The target is a bacterial BRCT domain-containing protein.

Target sequence: MGEKIHYEMTGSPKEAGFNAKADLIKHLESFGYVKDDMSGEGYGVSPEKACDLLVTDSYDSKSSKMQKARKWGIRIVTYQDLLDELD

Starting minibinder sequence: EEEAARALLRIAEVVEREGPRAAAELIREFRDIAREVDEEKIRRLERAAERGDVADVLWWLKLIIRRELPGASEELRREVLEAIYRIRERLRRQ

The two are predicted to dock like this:
């Protein structure tokens, strides 16, 4: 099995069917995804632990995490699109 | 798998040198070599390259080398990951 995938969240997973972020975090753990903070990305962090992905409720979100992801070249995906590609 | 991993390295190096759109042809050739890799992941990598989405290209490259090619040598897998991180570092500095 491969290495863990590190992701961060912004916005609400409610429209993707998860009323609590904790339920989604647990669901994603079964696929090898580990929730991490973007704030640690890029300094002192090994390549295996760097944030790989930001999950959002909208591609049009204006959150500060979205701005960082675009600036830093971190992949952005919606909750629904991520769930669809796990299948 | 060693052949497929070398092809991924060439793709990453073209992305680094010439940008993601320039890698699209190599990704199509990669499909013929990389029969052990999930075709849907290759398709997503190709489409990301075609639309110039560097973050998405780096994501699919990383996912493929980490989860689809475990039999490739550690050295070669490390080289692919290092290329990905060099590209990401360049983006961070802009």
């Amino acid at each position: 099995m491969g290495e863990k995938i590190h992701y961060e969240m912004t916005g609400s997973p409610k429209e993707a069917g998860f009323n609590a972020k904790a339920d989604l975090i647990k669901h994603l753990e079964s696929f090898g995804y580990v929730k991490d903070d973007m704030s640690g990305e890029g300094y002192g962090v090994s390549p295996e632990k760097a944030c790989d992905l930001l999950v959002t409720d909208s591609y049009d979100s204006k959150s500060s995490k979205m701005q960082k992801a675009r600036k830093w070249g971190i992949r952005i995906v919606t909750y629904q699109d991520l769930l669809d590609e796990l299948d | 798998e060693e052949e497929a991993a070398r092809a991924l390295l060439r793709i990453a190096e073209v992305v680094e040198r010439e940008g993601p759109r320039a890698a699209a042809e190599l990704i199509r050739e990669f499909r013929d070599i990389a029969r052990e890799v999930d075709e849907e992941k290759i398709r997503r990598l190709e489409r990301a390259a075609e639309r110039g989405d560097v973050a998405d290209v780096l994501w699919w490259l990383k996912l493929i080398i980490r989860r689809e090619l475990p039999g490739a040598s550690e050295e070669l897998r490390r080289e692919v990951l290092e290329a990905i991180y060099r590209i990401r570092e360049r983006l961070r500095r802009q």

All structures and binding effects described here are computational predictions, and none has been measured.

## Variant 1

The starting design, which serves as the baseline, receives R67H and R88M. Binder R67, on helix 4, lies against target I5 and hydrogen-bonds to the backbone of target F31. Binder R88, on helix 5, hydrogen-bonds to the backbone of target C51 and forms a salt bridge with target D52.

Predicted binding is much weaker, and the baseline is retained. No reliable bound arrangement emerges. Histidine has less reach than arginine and methionine cannot form a salt bridge, so either edit could be responsible.

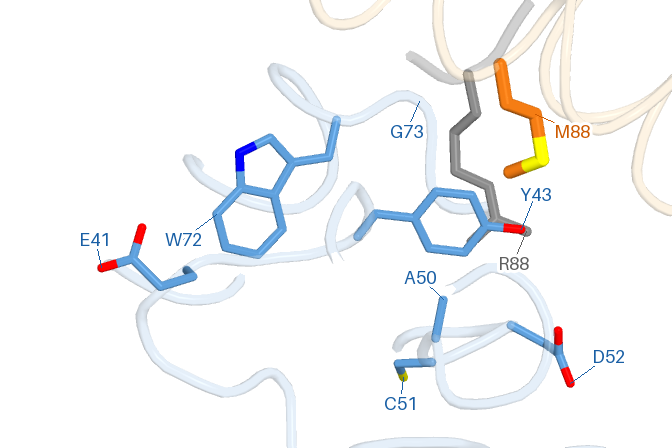
Binder edit R88M is shown near target C51, D52 and W72, with the old side chain in gray, the new one in orange and target residues in blue. These views use one predicted model apiece and draw its polar contacts as dashes; the text goes by what most predictions agree on, which may be fewer bonds.

## Variant 2

L63I and R66P both fall in binder helix 4. L63 touches target I5, while R66 lies along target E3, pairs with its charge and hydrogen-bonds to the backbone of target K4.

Predicted binding is essentially unchanged, and neither edit is kept. I63 still meets target I5, and P66 touches target E3 without the polar bonds. Binder L81 now reaches E3 too, while the packing of binder D56 against target R75 and binder R67 against target I5 is lost. The salt bridge at position 66 appears dispensable, although compensation between the edits is possible.

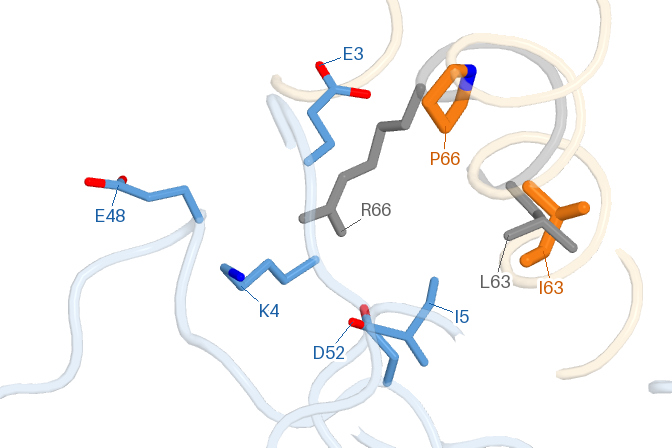
Binder edits R66P and L63I are shown with target E3, K4 and I5.

## Variant 3

K62R is tested alone. The original lysine, in binder helix 4, rests against target D52, forms a salt bridge with it and hydrogen-bonds to the backbone of target P47.

The predicted effect is negative, so K62 stays. The complex cannot be placed with confidence. Since the charge is preserved, the likely difficulty is shape: the broad guanidinium group may not fit where a compact amino group does.

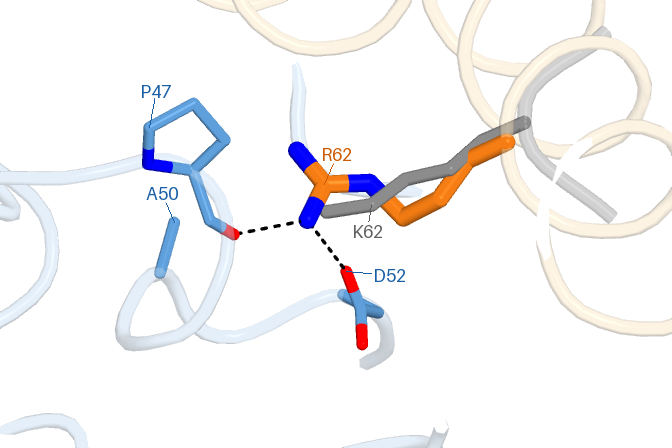
Binder edit K62R is shown with target P47, A50 and D52.

## Variant 4

This variant combines L63P with R92K. Binder L63 contacts target I5, and binder R92, on helix 5, leans on target W72.

Predicted binding is far weaker, with no dependable docking geometry, and the baseline stands. Proline may distort helix 4 in the middle of its binding face. Its tolerance at position 66 suggests that any such cost depends on location, and a contribution from R92K cannot be excluded.

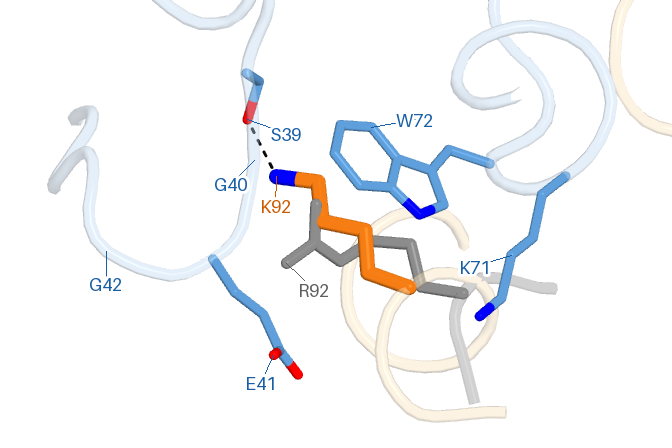
Binder edit R92K is shown near target S39, K71 and W72.

## Variant 5

The edits are W60A and Y85W. Binder W60, on helix 4, lies against target R75 and E85. Binder Y85, on helix 5, touches target P47 and hydrogen-bonds to its backbone.

The pair has a strongly negative predicted effect and is discarded. The binding mode becomes uncertain. Alanine removes a broad aromatic surface suited to an arginine neighbor, while tryptophan may crowd the target loop at P47; these effects cannot be separated.

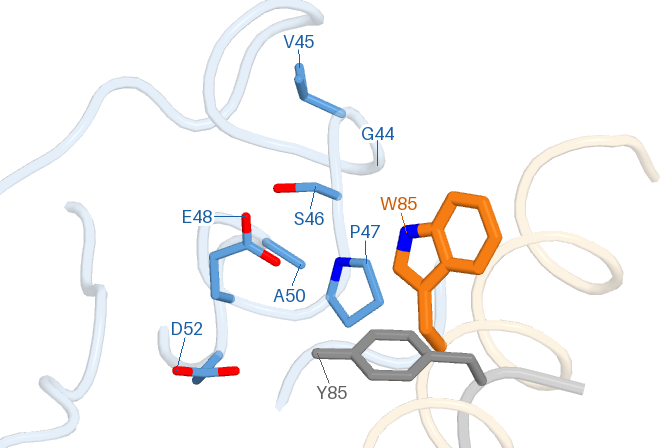
Binder edit Y85W is shown near target S46, P47 and E48.

## Variant 6

R67K is paired with E89D. Binder R67 contacts target I5 and the backbone of target F31, whereas binder E89, on helix 5, has no persistent target partner.

Predicted binding is weaker, and the baseline is unchanged. No well-defined complex is obtained. Lysine offers fewer hydrogen-bond donors than arginine, but aspartate is also less favorable in a helix than glutamate, so the loss need not arise at position 67.

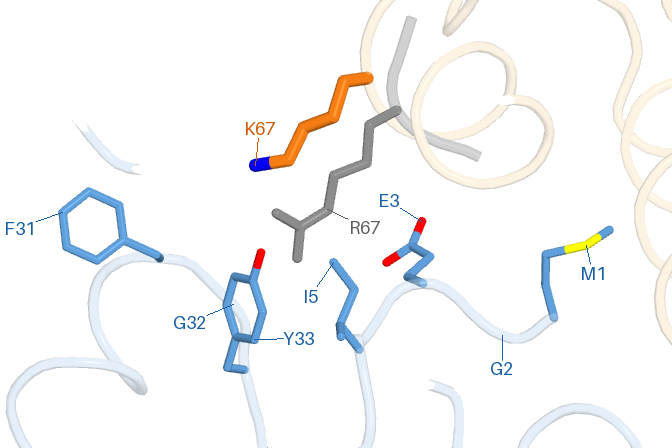
Binder edit R67K is shown with target I5, F31 and G32.

## Variant 7

Here R67M accompanies Q94W. Binder R67 again starts with its contacts to target I5 and F31, and Q94, at the binder's C-terminus, only grazes target K71.

The predicted effect is negative, and both edits are dropped. The binder's placement is unresolved. Methionine cannot donate a side-chain hydrogen bond to the target backbone, a plausible cost, though the bulky terminal tryptophan may also matter.

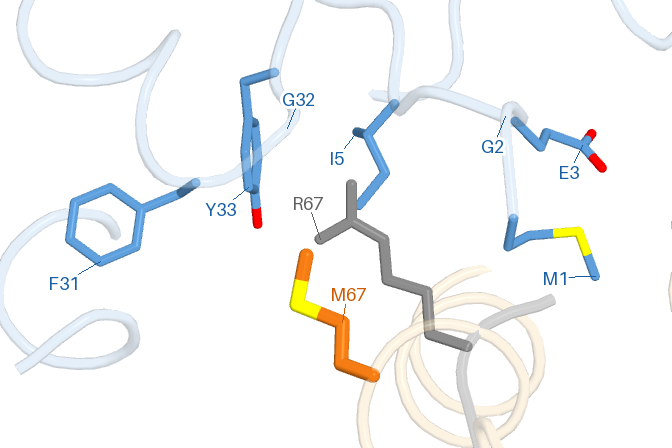
Binder edit R67M is shown with target I5, F31 and G32.

## Variant 8

W59K and R88Q alter both interface helices. Binder W59, on helix 4, nestles among target I5, Y33, D52, L53 and R75. Binder R88 bonds to target D52 and the backbone of target C51.

Much weaker binding is predicted, without a trustworthy bound structure, and the baseline remains. Lysine would bring a charge into a partly hydrophobic patch beside target R75, and glutamine would give up the salt bridge to D52. Either could account for the loss.

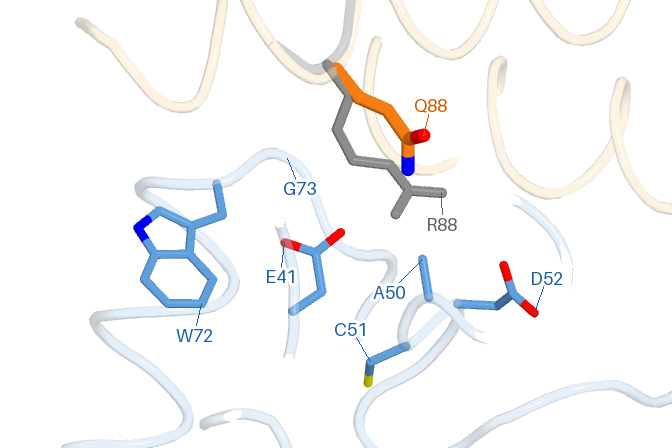
Binder edit R88Q is shown near target C51 and D52, with the variant superimposed on the baseline pose.

## Variant 9

The sole edit is R66W. In the baseline, binder R66 lies against target E3, forms a salt bridge with it and hydrogen-bonds to the backbone of target K4.

Predicted binding is stronger, and this variant becomes the baseline. W66 keeps the packing against target E3 but neither polar bond. Binder L91 gains contact with target W72, while binder D56 and R67 stop packing against target R75 and I5, respectively. A broad ring may cover E3 better than a flexible arginine, whose exposed salt bridge is probably worth little.

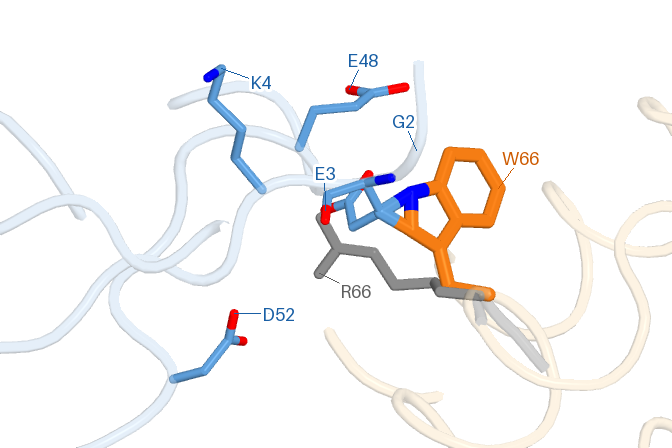
Binder edit R66W is shown with target G2, E3 and K4.

## Variant 10

Y85I replaces a tyrosine on binder helix 5 that, in the current baseline, touches target P47 without hydrogen-bonding to it.

The predicted effect is neutral, and Y85 is retained. I85 also meets target P47. Elsewhere, binder W66 touches target E48, binder R78 forms a salt bridge with E48, and binder R67 bonds to the backbone of target G32, all without net benefit. Nonpolar contact with the proline seems sufficient at position 85.

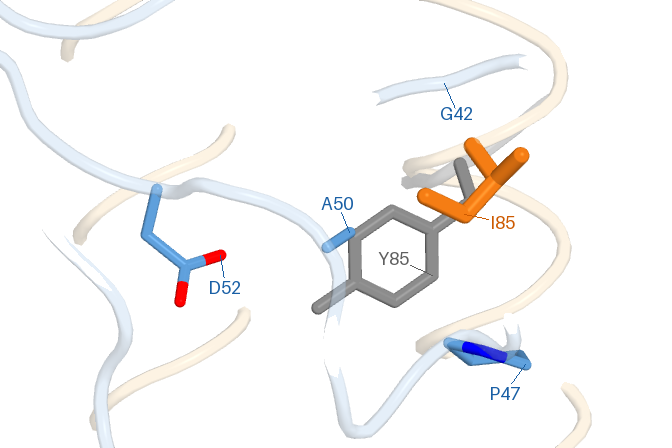
Binder edit Y85I is shown with target P47, A50 and D52.

## Variant 11

R92L changes a residue near the end of binder helix 5 that now rests against target Y43 and W72.

Predicted binding is weaker, so the edit is not adopted. L92 keeps contact with target W72 but not Y43, and binder L91 also loses W72. Arginine's length and flat, charged tip probably suit these aromatic rings better than a short branched chain.

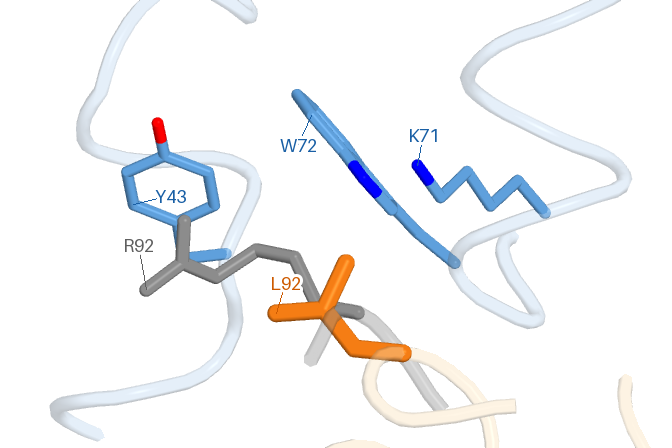
Binder edit R92L is shown with target Y43, K71 and W72.

## Variant 12

A55E and L81I are introduced together. Binder A55, on helix 4, sits against target G73 and I74; binder L81, on helix 5, makes no lasting target contact.

The predicted effect is large and negative, leaving the baseline in place. No convincing complex forms in the model. Glutamate may be too large and polar for this close approach to the target loop, although L81I could also disturb the binder's own packing.

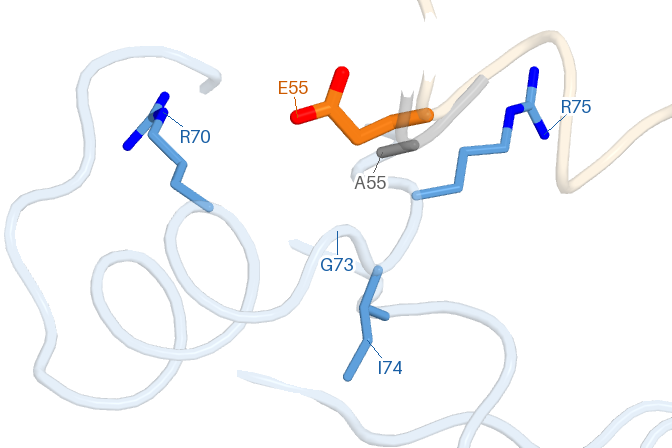
Binder edit A55E is shown with target G73, I74 and R75.

## Variant 13

This variant carries R44L and W59F. Binder R44, on helix 3, forms a salt bridge with target E85 but also lies near the like charge of target R75. Binder W59 contacts target I5, Y33, D52, L53 and R75.

The predicted effect is positive, and both edits enter the baseline. L44 has no steady target partner, while F59 keeps the tryptophan's neighbors. Binder D56 and W60 now pack against target R75, and binder K62 bonds to the backbone of target K4. Relief of repulsion near R75, a better fit of the smaller ring, or both may underlie the gain.

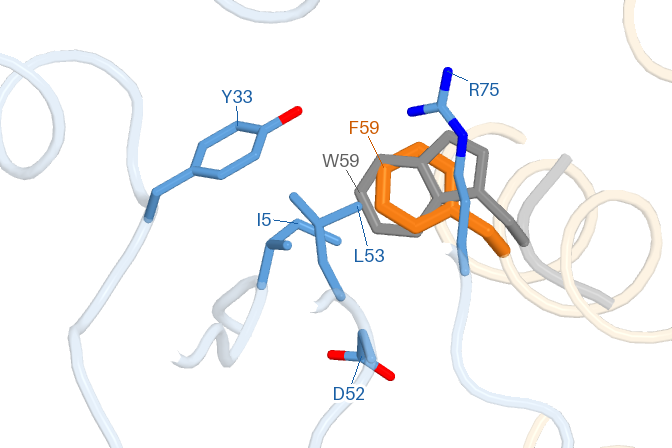
Binder edit W59F is shown with target I5, Y33, D52, L53 and R75.

## Variant 14

D56E is combined with R67K on binder helix 4. D56 lies against target R75 and forms a salt bridge with it, and R67 now hydrogen-bonds to the backbones of target F31 and G32.

Predicted binding stays about level, and the edits are not carried forward. E56 preserves both interactions with target R75. K67 bonds to target F31 but not G32, and binder L91 loses target W72. Lysine can evidently serve at position 67 here, suggesting that the loss in variant 6 depends on E89D or on the earlier background.

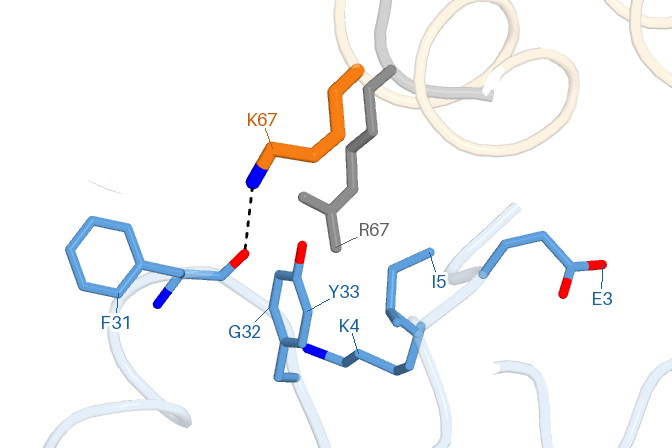
Binder edit R67K is shown with target E3, F31 and G32.

## Variant 15

The edits are A55G and R88E. Binder A55 abuts target G73 and I74, and binder R88 lies against target D52 in a salt bridge.

Predicted binding is far weaker, the pose is uncertain, and the baseline is kept. Glutamate would face the like charge of target D52, while glycine removes a packing methyl group and may loosen helix 4. Every replacement of R88 accompanies a large predicted loss, though always alongside another edit.

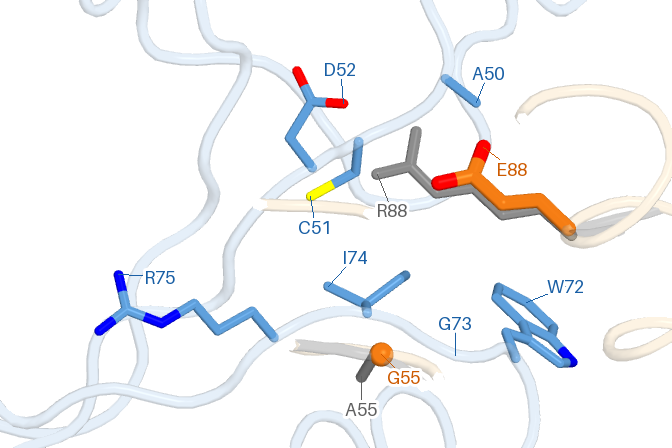
Binder edits R88E and A55G are shown near target D52, G73 and I74, with the variant superimposed on the baseline pose.

## Variant 16

W66Y is paired with L69M. Binder W66 touches target E3, and L69, in the binder loop after helix 4, has no regular target contact.

Stronger binding is predicted, and both edits are kept. Y66 still lies against target E3, and M69 has no steady partner on the target. The contacts do not explain the gain, and neither edit can be credited alone.

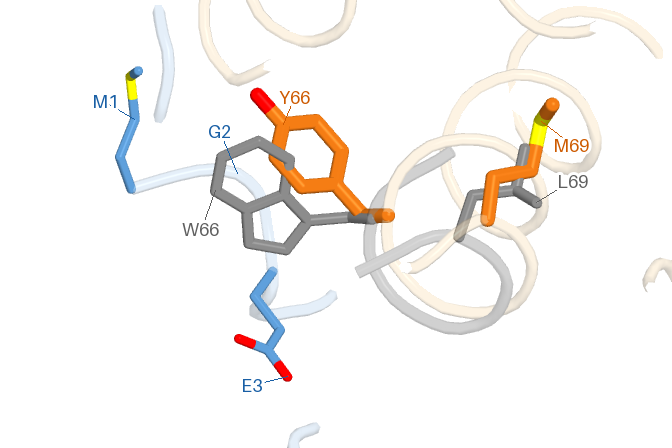
Binder edits W66Y and L69M are shown with target M1, G2 and E3.

## Final design and target preferences

Variant 16 is the best design overall. It differs from the start by R44L, W59F, R66Y and L69M, has a confidently modelled interface and is predicted to bind much more strongly.

Final sequence: EEEAARALLRIAEVVEREGPRAAAELIREFRDIAREVDEEKIRLLERAAERGDVADVLFWLKLIIYREMPGASEELRREVLEAIYRIRERLRRQ

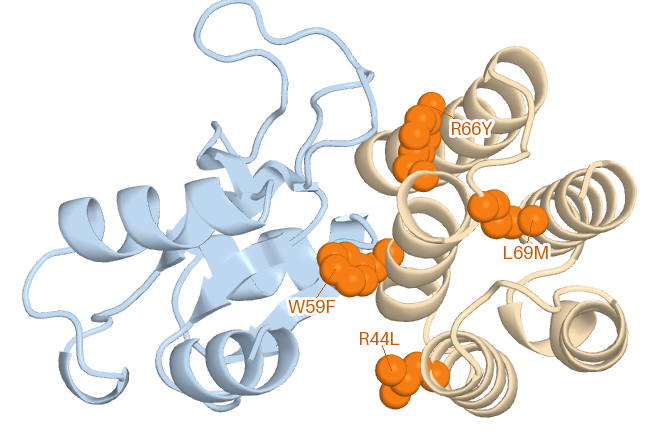
The whole final complex is shown with the target in pale blue, the binder in pale orange and side chains that differ from the start as orange spheres.

The predictions favor an interface carried by binder helices 4 and 5. On helix 4, they favor an aromatic residue at 59 against target I5, L53 and R75, and another at 66 against target E3. Small A55 fits beside target G73 and I74, while W60 and an acidic residue at 56 engage target R75. An uncharged residue at nearby position 44 may also help.

Target D52 is best met by binder K62 and R88, and the target backbone around F31 by a basic hydrogen-bond donor at 67, preferably arginine. On helix 5, tyrosine or isoleucine at 85 covers target P47, and L91 and R92 contact target W72.

The clearest edits to avoid are K62R and R92L, each of which weakens predicted binding on its own. Paired edits also argue, less directly, against removing the positive charge at 88, placing lysine at 59, alanine at 60 or proline at 63, and replacing A55 with glutamate or glycine.